Substitutions in a nanobody designed against host specificity protein A

The target was host specificity protein A from an unclassified Studiervirinae phage; the sequence used may represent one domain of it.

Target sequence: MSYDVYYYKVSAGTEVVHKDDAERYAKAEGQDLERILDVISSMDRVEYYVCKKGTFEVVSMFALTVLEDMHHGKLAAFLADFTFEEYRNLGELAKTRMWYLKRFCETYGLTKYQRSRHLSESRQLVITKEV

Starting nanobody (VHH) sequence: QVQLVESGGGLVQAGDSLRVSCAGSGFDFSSFWTGWFRQAPGKEREFVASIKNSKIEFYADSVRGRFTISRDNAESMMYLQMNSLKPEDTAVYYCAAMKDLNKFPPDEKYYDYWGQGTQVTVSS

Here is the predicted structure of the unmutated complex.
Amino acid sequence: MSYDVYYYKVSAGTEVVHKDDAERYAKAEGQDLERILDVISSMDRVEYYVCKKGTFEVVSMFALTVLEDMHHGKLAAFLADFTFEEYRNLGELAKTRMWYLKRFCETYGLTKYQRSRHLSESRQLVITKEV
Amino acid sequence: QVQLVESGGGLVQAGDSLRVSCAGSGFDFSSFWTGWFRQAPGKEREFVASIKNSKIEFYADSVRGRFTISRDNAESMMYLQMNSLKPEDTAVYYCAAMKDLNKFPPDEKYYDYWGQGTQVTVSS
Repeated sequence: MSYDVYYYKVSAGTEVVHKDDAERYAKAEGQDLERILDVISSMDRVEYYVCKKGTFEVVSMFALTVLEDMHHGKLAAFLADFTFEEYRNLGELAKTRMWYLKRFCETYGLTKYQRSRHLSESRQLVITKEV
Repeated sequence: QVQLVESGGGLVQAGDSLRVSCAGSGFDFSSFWTGWFRQAPGKEREFVASIKNSKIEFYADSVRGRFTISRDNAESMMYLQMNSLKPEDTAVYYCAAMKDLNKFPPDEKYYDYWGQGTQVTVSS
């Protein structure tokens, strides 16, 4: 299945482009919508909305920013990274998302990206990878 | 009474630049996606570019990097700067506005207000 991707370069202080989809994400993950919106909107970023081909049904959304890491220098970091449950683990979706991550890195001269995963309230796994 | 009026169309040579304008009245530009569609003879109308919040821009792939949309909310004016024009850019250009800020810009059926169009002709 191919996807249509809508993306927006957005300056810090400007609200999330598609708030309804951010709300769906917050409800699905049991997370605080205001906190999600505040985190995303606080940074210069690119917001990506991945839709089923030929539709405007969002199946995945993510936001990327350039982060200066003390150990790795500048890298691409996710401010948000969400795929709705029924679309998780689809290879074509993963390839589409990776293509846009690589494009982001190319645009900003980056060779690395970083993901994080919460293990508990006090623990977080941060993984830095080469593009 | 809501009105959208395009201006600035004309005949240009391939490779030239042209700026078209849209003047709005009867509604608040700042509360809408506003954008441009175009229709070539014998073809379906197609999305070109949209802007909201004067800072969030979206472009069709065919014009990305060549066209720049901008908006002055205080003057209720929207602009499309078209650079490196090609014969395939020849079309009637329509200004349009969409109240539902959560819809996606290319989704033509959700645009509430439309202008009457301005002709852009690019000769080879």

The site combined an aromatic strand surface (target Tyr6, Tyr8 and Tyr49, with nearby Cys51, Phe56 and Val58) and a loop running from target Thr14 to Asp20. The binder approached it through complementarity-determining regions CDR2 and CDR3. All structures and effects on binding were computed, not measured. Residues were numbered sequentially along each chain, without an antibody numbering scheme. Every substitution was made in the binder, and each mutant was built on and compared with the current lead, initially the starting design.

(1) The first mutant combined p.Asn102Ile, p.Phe104Tyr and p.Asp107Gly in CDR3. Asn102 had hydrogen-bonded to target His18 and Lys19 and touched Asp20. Phe104 had packed against target Tyr6, His18, Tyr49, Cys51, Phe56 and Val58, and Asp107 against Phe56. Judged against the current lead, the mutant's predicted hold was far looser. No reliable pose emerged. Loss of the asparagine amide, or a new hydroxyl in a largely nonpolar site, may have contributed.

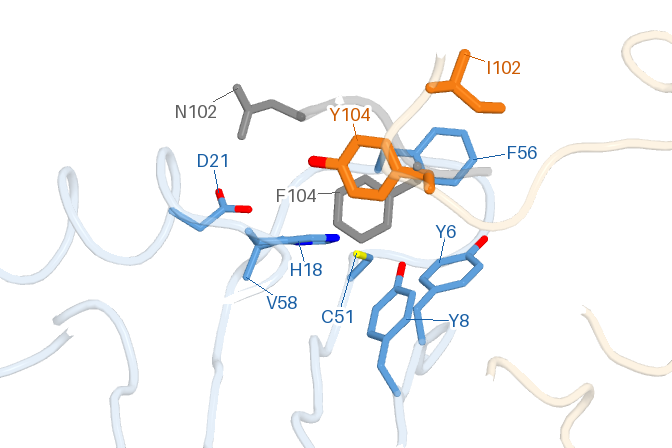
Binder p.Phe104Tyr and p.Asn102Ile near target Tyr6, His18 and Phe56, with old side chains gray, new ones orange and target residues blue. These views use one predicted model apiece and draw its polar contacts as dashes; the text follows the consensus of the predictions, so the two can differ.

(2) The CDR3 substitutions p.Leu101Phe and p.Pro106Asp replaced a leucine that had grazed target Val17 and His18 and a proline that had rested on target Tyr6 and Phe56. The mutant likely ranked far below the current lead as a binder. Its placement was uncertain. Aspartate plausibly suited the two aromatic rings less well than the rigid, nonpolar proline.

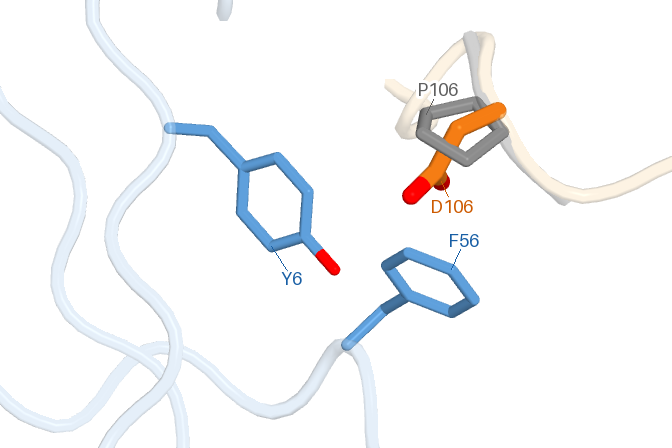
Binder p.Pro106Asp, laid onto the earlier design's pose, with target Tyr6 and Phe56.

(3) Here p.Trp33Ala in CDR1 accompanied p.Leu101Gly and p.Phe104Ile. Trp33 had lightly touched target Tyr8 and Val17, Leu101 had been similarly peripheral, and Phe104 had occupied the aromatic surface. The changes seemed to hurt predicted binding severely. No dependable complex was obtained. All three removed nonpolar bulk, which may have left the binding face poorly filled.

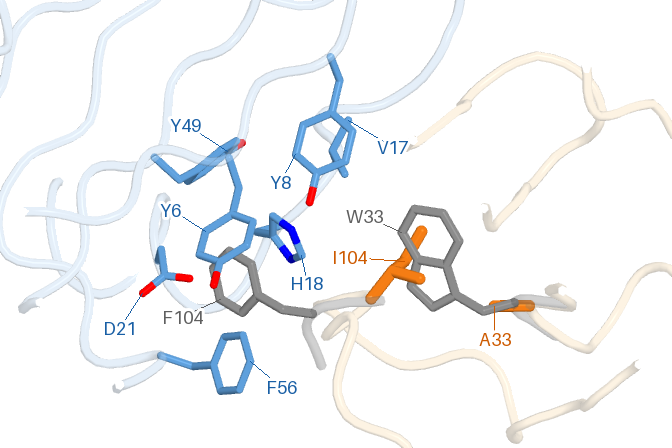
Binder p.Phe104Ile and p.Trp33Ala, laid onto the earlier design's pose, with target Tyr6, Tyr8, Val17 and Phe56.

(4) This mutant carried p.Lys55Leu in CDR2, p.Phe104Trp and p.Asp107Ser. Lys55 had brushed target Lys9 and Thr14, while Phe104 and Asp107 had both contacted target Phe56. Following these substitutions, the modelled complex showed greatly impaired binding. New contacts could not be assigned. The larger indole may have been a poor fit where a phenyl ring had sat.

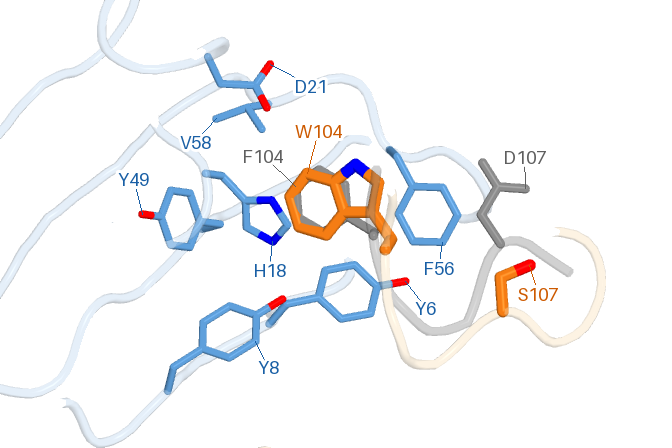
Binder p.Phe104Trp and p.Asp107Ser near target Tyr6, Tyr49 and Phe56.

(5) The pair p.Asn102His and p.Asp107Ala altered the residue bonded to the target's His18–Lys19 segment and the one lying against target Phe56. A large possible affinity loss was predicted. The binder adopted no trustworthy position. Histidine can form hydrogen bonds, but its ring may not have reproduced the geometry of asparagine; the alanine's role was not separable.

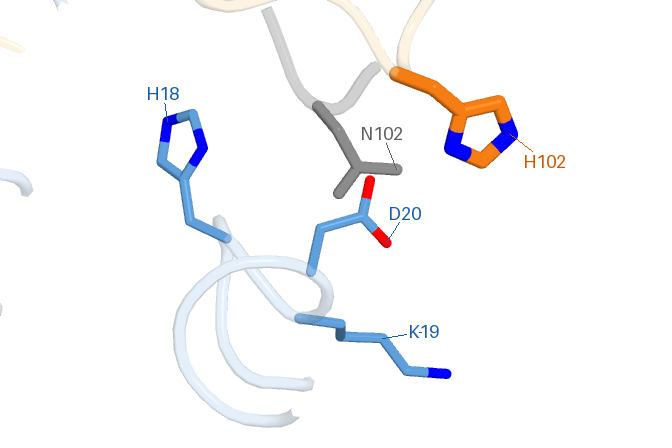
Binder p.Asn102His beside target His18, Lys19 and Asp20.

(6) CDR2 received p.Lys52Trp, p.Ile56Trp and p.Phe58Val. Lys52 had hydrogen-bonded to the backbone of target Val17, Ile56 had packed on target Tyr8, Thr14 and Val17, and Phe58 on target Tyr6 and Tyr8. Relative to the current lead, the mutant was predicted to be a much poorer binder. Its orientation was unresolved. Two tryptophans may have crowded the target loop, while valine offered the tyrosines less surface.

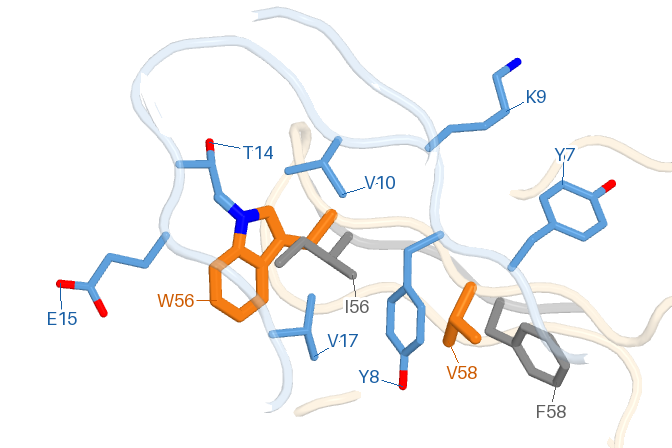
Binder p.Ile56Trp and p.Phe58Val near target Tyr8, Thr14 and Val17.

(7) The next mutant joined p.Asn53Ser in CDR2 with p.Lys99Phe and p.Lys103Leu in CDR3. Asn53 had grazed target Thr14, Lys103 had grazed target His18, and Lys99 had lacked a consistent partner. Its computed grip was far weaker than the current lead's. No credible pose was found, a result these marginal contacts did not explain.

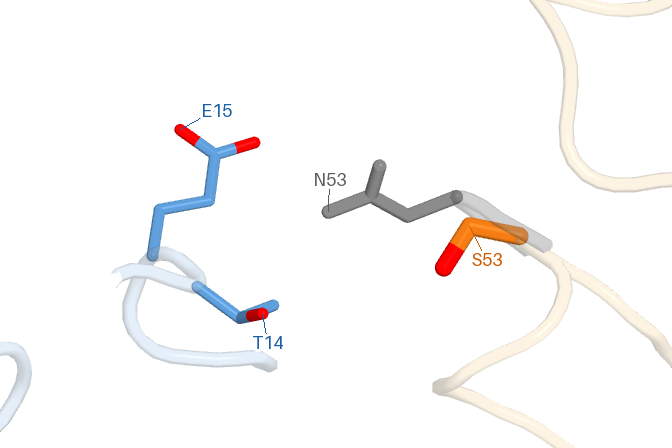
Binder p.Asn53Ser near target Thr14 and Glu15.

(8) Adjacent CDR3 prolines were replaced by p.Pro105Val and p.Pro106Gly. The first had just reached target Tyr8, and the second had packed on target Tyr6 and Phe56. This binder was expected to rank well below the current lead. The interface was undefined. Because proline restricts the backbone, losing both may have loosened the turn presenting binder Phe104.

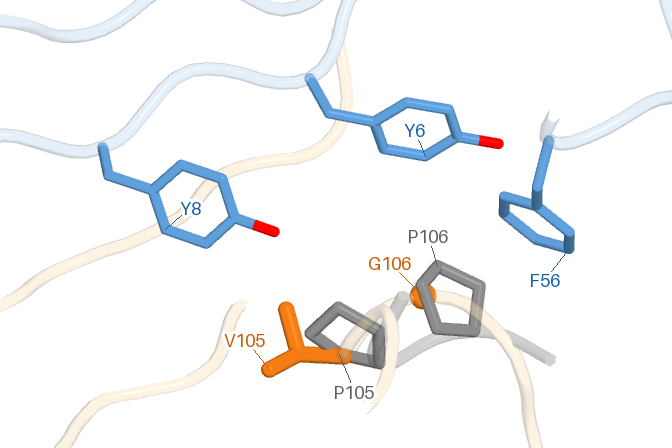
Binder p.Pro106Gly and p.Pro105Val with target Tyr6, Tyr8 and Phe56.

(9) The substitutions p.Trp33Glu and p.Leu101Phe affected two residues that had each lightly touched target Val17, along with Tyr8 and His18, respectively. They appeared to hurt predicted binding. Neither new side chain made a persistent contact, and the pose shifted. Binder Phe47 and Phe58 gained packing on target Tyr6 and Tyr7, respectively, and binder Glu57 formed a backbone hydrogen bond with target Lys9. Binder Lys52 lost its bond to target Val17, and binder Asn102 its bond to target His18 and its contact with Asp20. The gains apparently did not offset the losses. Since Phe101 permitted a pose here, p.Pro106Asp became the likelier problem in mutant 2.

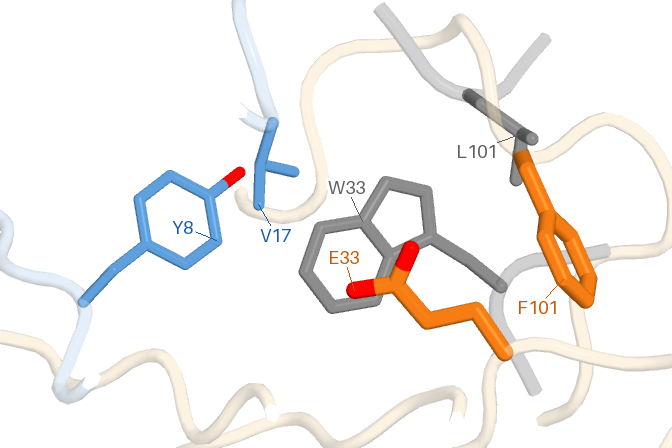
Binder p.Trp33Glu and p.Leu101Phe near target Tyr8 and Val17.

(10) In this mutant, p.Lys52Trp, p.Phe104Ser and p.Asp107Phe replaced the lysine bonded to target Val17 and two residues contacting target Phe56. The complex was predicted to show sharply impaired binding. No settled arrangement was obtained. Serine probably left the aromatic surface uncovered, and a phenylalanine three positions along evidently did not compensate.

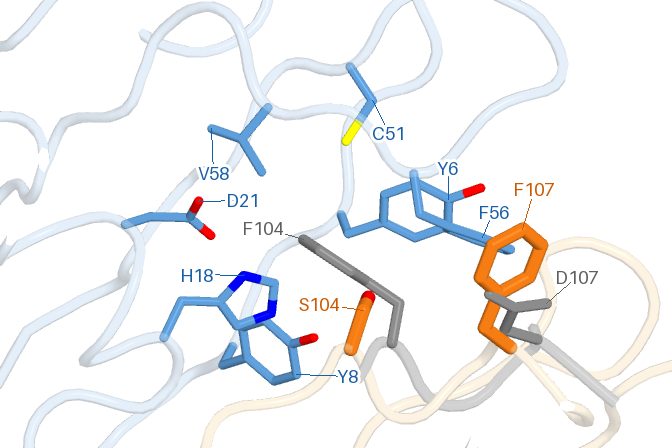
Binder p.Phe104Ser and p.Asp107Phe near target Tyr6, Cys51 and Phe56.

(11) The substitutions p.Phe58Trp and p.Leu101Met changed the ring against target Tyr6 and Tyr8 and the leucine bordering target Val17 and His18. The prediction flagged a possible major loss of affinity. The binder could not be placed reliably. Both substitutions preserved hydrophobicity, so shape, perhaps the extra width of tryptophan, may have mattered.

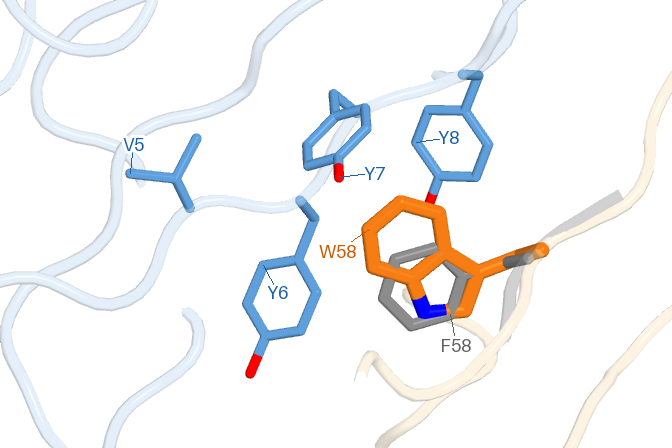
Binder p.Phe58Trp beside target Val5, Tyr6, Tyr7 and Tyr8.

(12) Aliphatic side chains were introduced by p.Phe104Leu and p.Asp107Ile, where the original residues had met the aromatic surface and target Phe56, respectively. Together they made a far poorer predicted binder than the current lead. No contacts could be established. Leucine lacks a flat ring, suggesting that hydrophobicity alone was insufficient at position 104, although isoleucine could also have disturbed the loop.

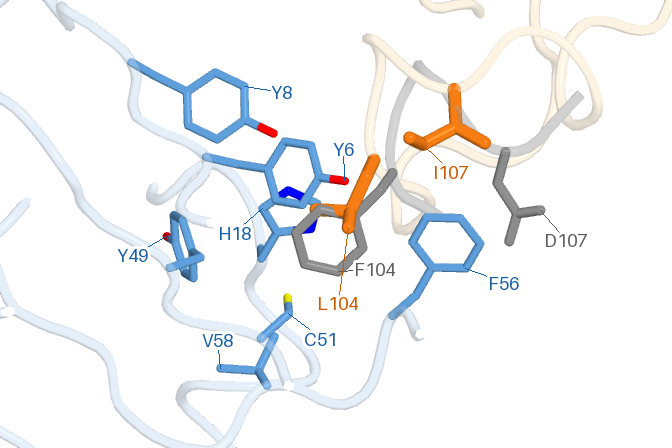
Binder p.Phe104Leu and p.Asp107Ile with target Tyr6, Tyr49 and Phe56.

(13) The neighboring substitutions p.Lys103Leu and p.Phe104Tyr replaced a lysine that had skimmed target His18 and the ring nestled among target Tyr6, Tyr49 and Phe56. Against the current lead, the modelled hold was much looser. The pose was indeterminate. Each substitution had appeared in an earlier unfavorable mutant, so neither the lost polarity nor the added hydroxyl could be singled out.

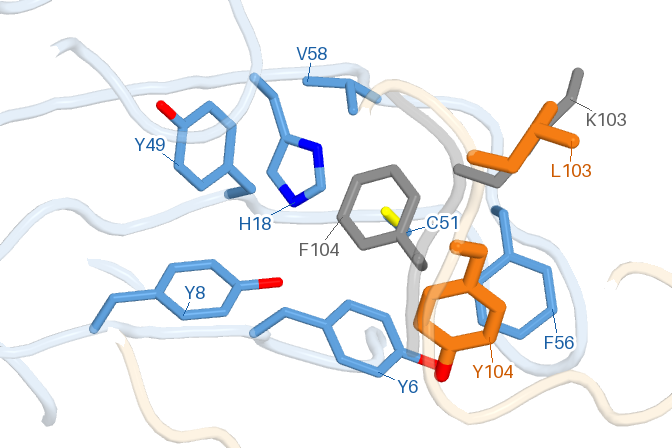
Binder p.Phe104Tyr and p.Lys103Leu, laid onto the earlier design's pose, with target Tyr6, His18 and Phe56.

(14) With p.Phe104Ser and p.Pro105Ile, the ring on the aromatic surface was exchanged along with the proline bordering target Tyr8. The binder likely fell far below the current lead. No convincing complex formed in the prediction. Reduced packing and a freer backbone may have acted together.

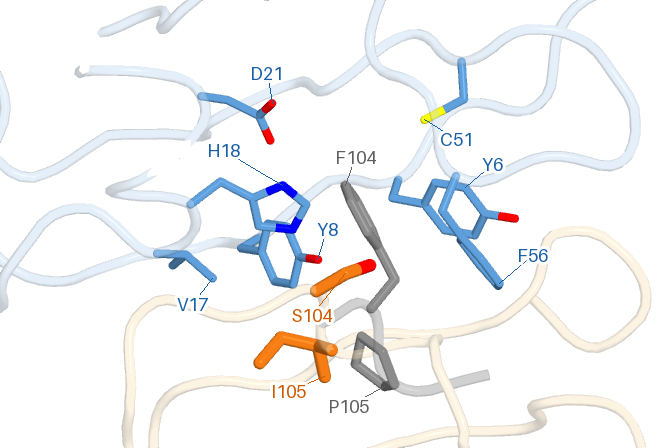
Binder p.Phe104Ser and p.Pro105Ile near target Tyr6, Tyr8 and Phe56.

(15) This mutant comprised p.Lys52Leu, p.Phe104Arg and p.Asp107Gly, at positions that had contacted target Val17, the aromatic surface and Phe56, respectively. The combination seemed to harm computed binding greatly. Its placement remained doubtful. Leucine could not donate the lysine's side-chain hydrogen bond, and arginine presumably brought charge into a largely nonpolar site.

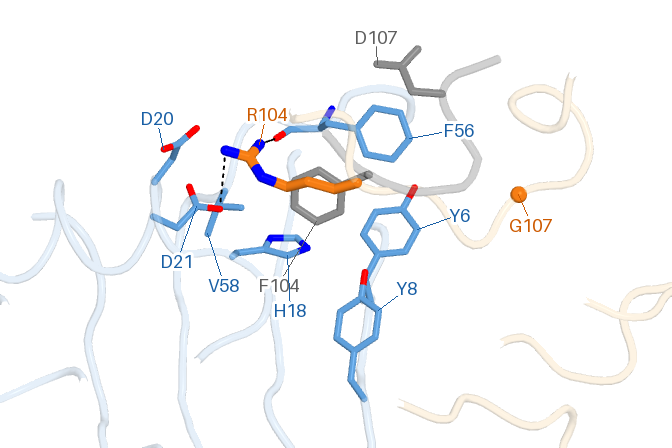
Binder p.Phe104Arg and p.Asp107Gly near target Tyr6, Asp20 and Phe56.

(16) Here p.Ile56Asp was combined with p.Phe104Ala and p.Pro105Ser. Ile56 had packed on target Tyr8, Thr14 and Val17, Phe104 on the aromatic surface, and Pro105 only faintly on target Tyr8. The modelled complex showed heavily impaired binding. No pose could be trusted. As in every earlier replacement of Phe104, loss of that ring's fit was a plausible cause.

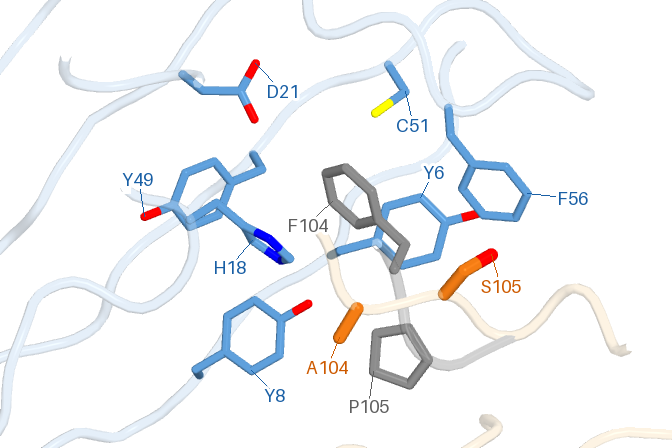
Binder p.Phe104Ala and p.Pro105Ser, laid onto the earlier design's pose, with target Tyr6, Tyr49 and Phe56.

(17) The pair p.Ile56Asp and p.Asp107Asn replaced the isoleucine against target Tyr8, Thr14 and Val17 and the aspartate against target Phe56. A possible affinity gain was predicted, and this mutant became the current lead. Asp56 packed on target Tyr8 and Val10 and hydrogen-bonded to Thr14 and to both the backbone and side chain of Ser11. Asn107 retained the contact with target Phe56.

The pose shifted, bringing binder Phe47 onto target Tyr6 and giving binder Glu57 a backbone hydrogen bond and a salt bridge with target Lys9. As in mutant 9, binder Lys52 and Asn102 lost their bonds to target Val17 and His18, and Asn102 left target Asp20. This time the new polar contacts may have outweighed those losses, since a carboxylate readily accepts bonds from hydroxyls and backbone amides. Neither substitution was isolated, but the result suggested that Asp56 had not been the main difficulty in mutant 16.

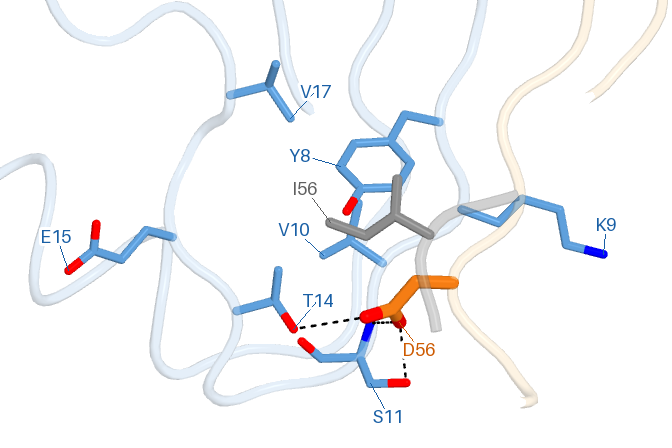
Binder p.Ile56Asp with target Tyr8, Val10, Ser11 and Thr14.

(18) On that background, p.Lys55Arg, p.Leu101Thr and p.Lys103His were introduced. In the current lead, Lys55 had packed on target Ser11, Leu101 had lacked a regular contact, and Lys103 had grazed target Val17. The mutant was predicted to be a better binder, and all three substitutions were carried forward. Arg55 kept the contact with target Ser11 and added a salt bridge to Asp44. His103 hydrogen-bonded to target Asp20, while Thr101 remained unengaged. Binder Tyr59 and Asn102 also gained packing on target Lys9 and Lys19, respectively. Pairing with two target carboxylates probably helped, although individual contributions were unresolved.

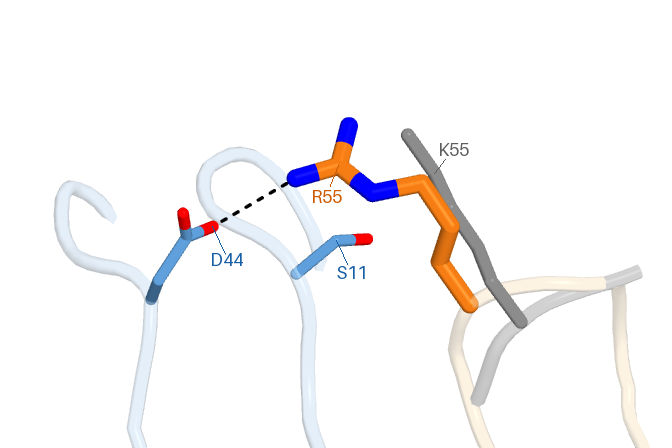
Binder p.Lys55Arg with target Ser11 and Asp44.

Mutant 18 was the best design overall, carrying p.Lys55Arg, p.Ile56Asp, p.Leu101Thr, p.Lys103His and p.Asp107Asn. Its predicted binding was far better than that of the starting design, and its interface was modelled with confidence.

Final sequence: QVQLVESGGGLVQAGDSLRVSCAGSGFDFSSFWTGWFRQAPGKEREFVASIKNSRDEFYADSVRGRFTISRDNAESMMYLQMNSLKPEDTAVYYCAAMKDTNHFPPNEKYYDYWGQGTQVTVSS

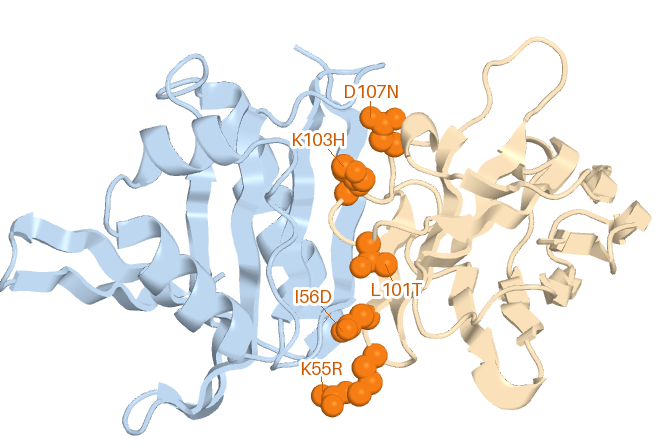
The whole final complex, with the target pale blue, the binder pale orange and side chains differing from the start shown as orange spheres.

The predictions favored a binder that covered the target's aromatic surface with closely fitting rings. Binder Phe104 and Pro106 met target Tyr6 and Phe56, binder Phe58 spanned target Tyr6 to Tyr8 and Tyr49, and binder Trp33 and Phe47 added packing on target Tyr8 and Tyr6, respectively. Alongside, the backbones of binder Glu57, Tyr59 and Asp61 paired with target Lys9, Tyr7 and Val5. Binder Asp61 and Arg64 also reached the helical region, contacting target Tyr100 and target Trp99 and Arg103, respectively.

Around this core, the predictions favored matched polar side chains: a short acceptor at binder position 56 for target Ser11 and Thr14, a long cation at 55 for target Asp44, and hydrogen-bonding groups at 103 and 110 for target Asp20. Asparagine was accommodated at 107, and position 101 needed no large hydrophobic residue. The predictions argued against replacing binder Phe104, even with another aromatic, and against changing Phe58, Lys52, Asn102 or the prolines at 105 and 106. Because those residues were only ever changed in combination, and before the lead's pose shifted, these were cautions rather than individually established requirements.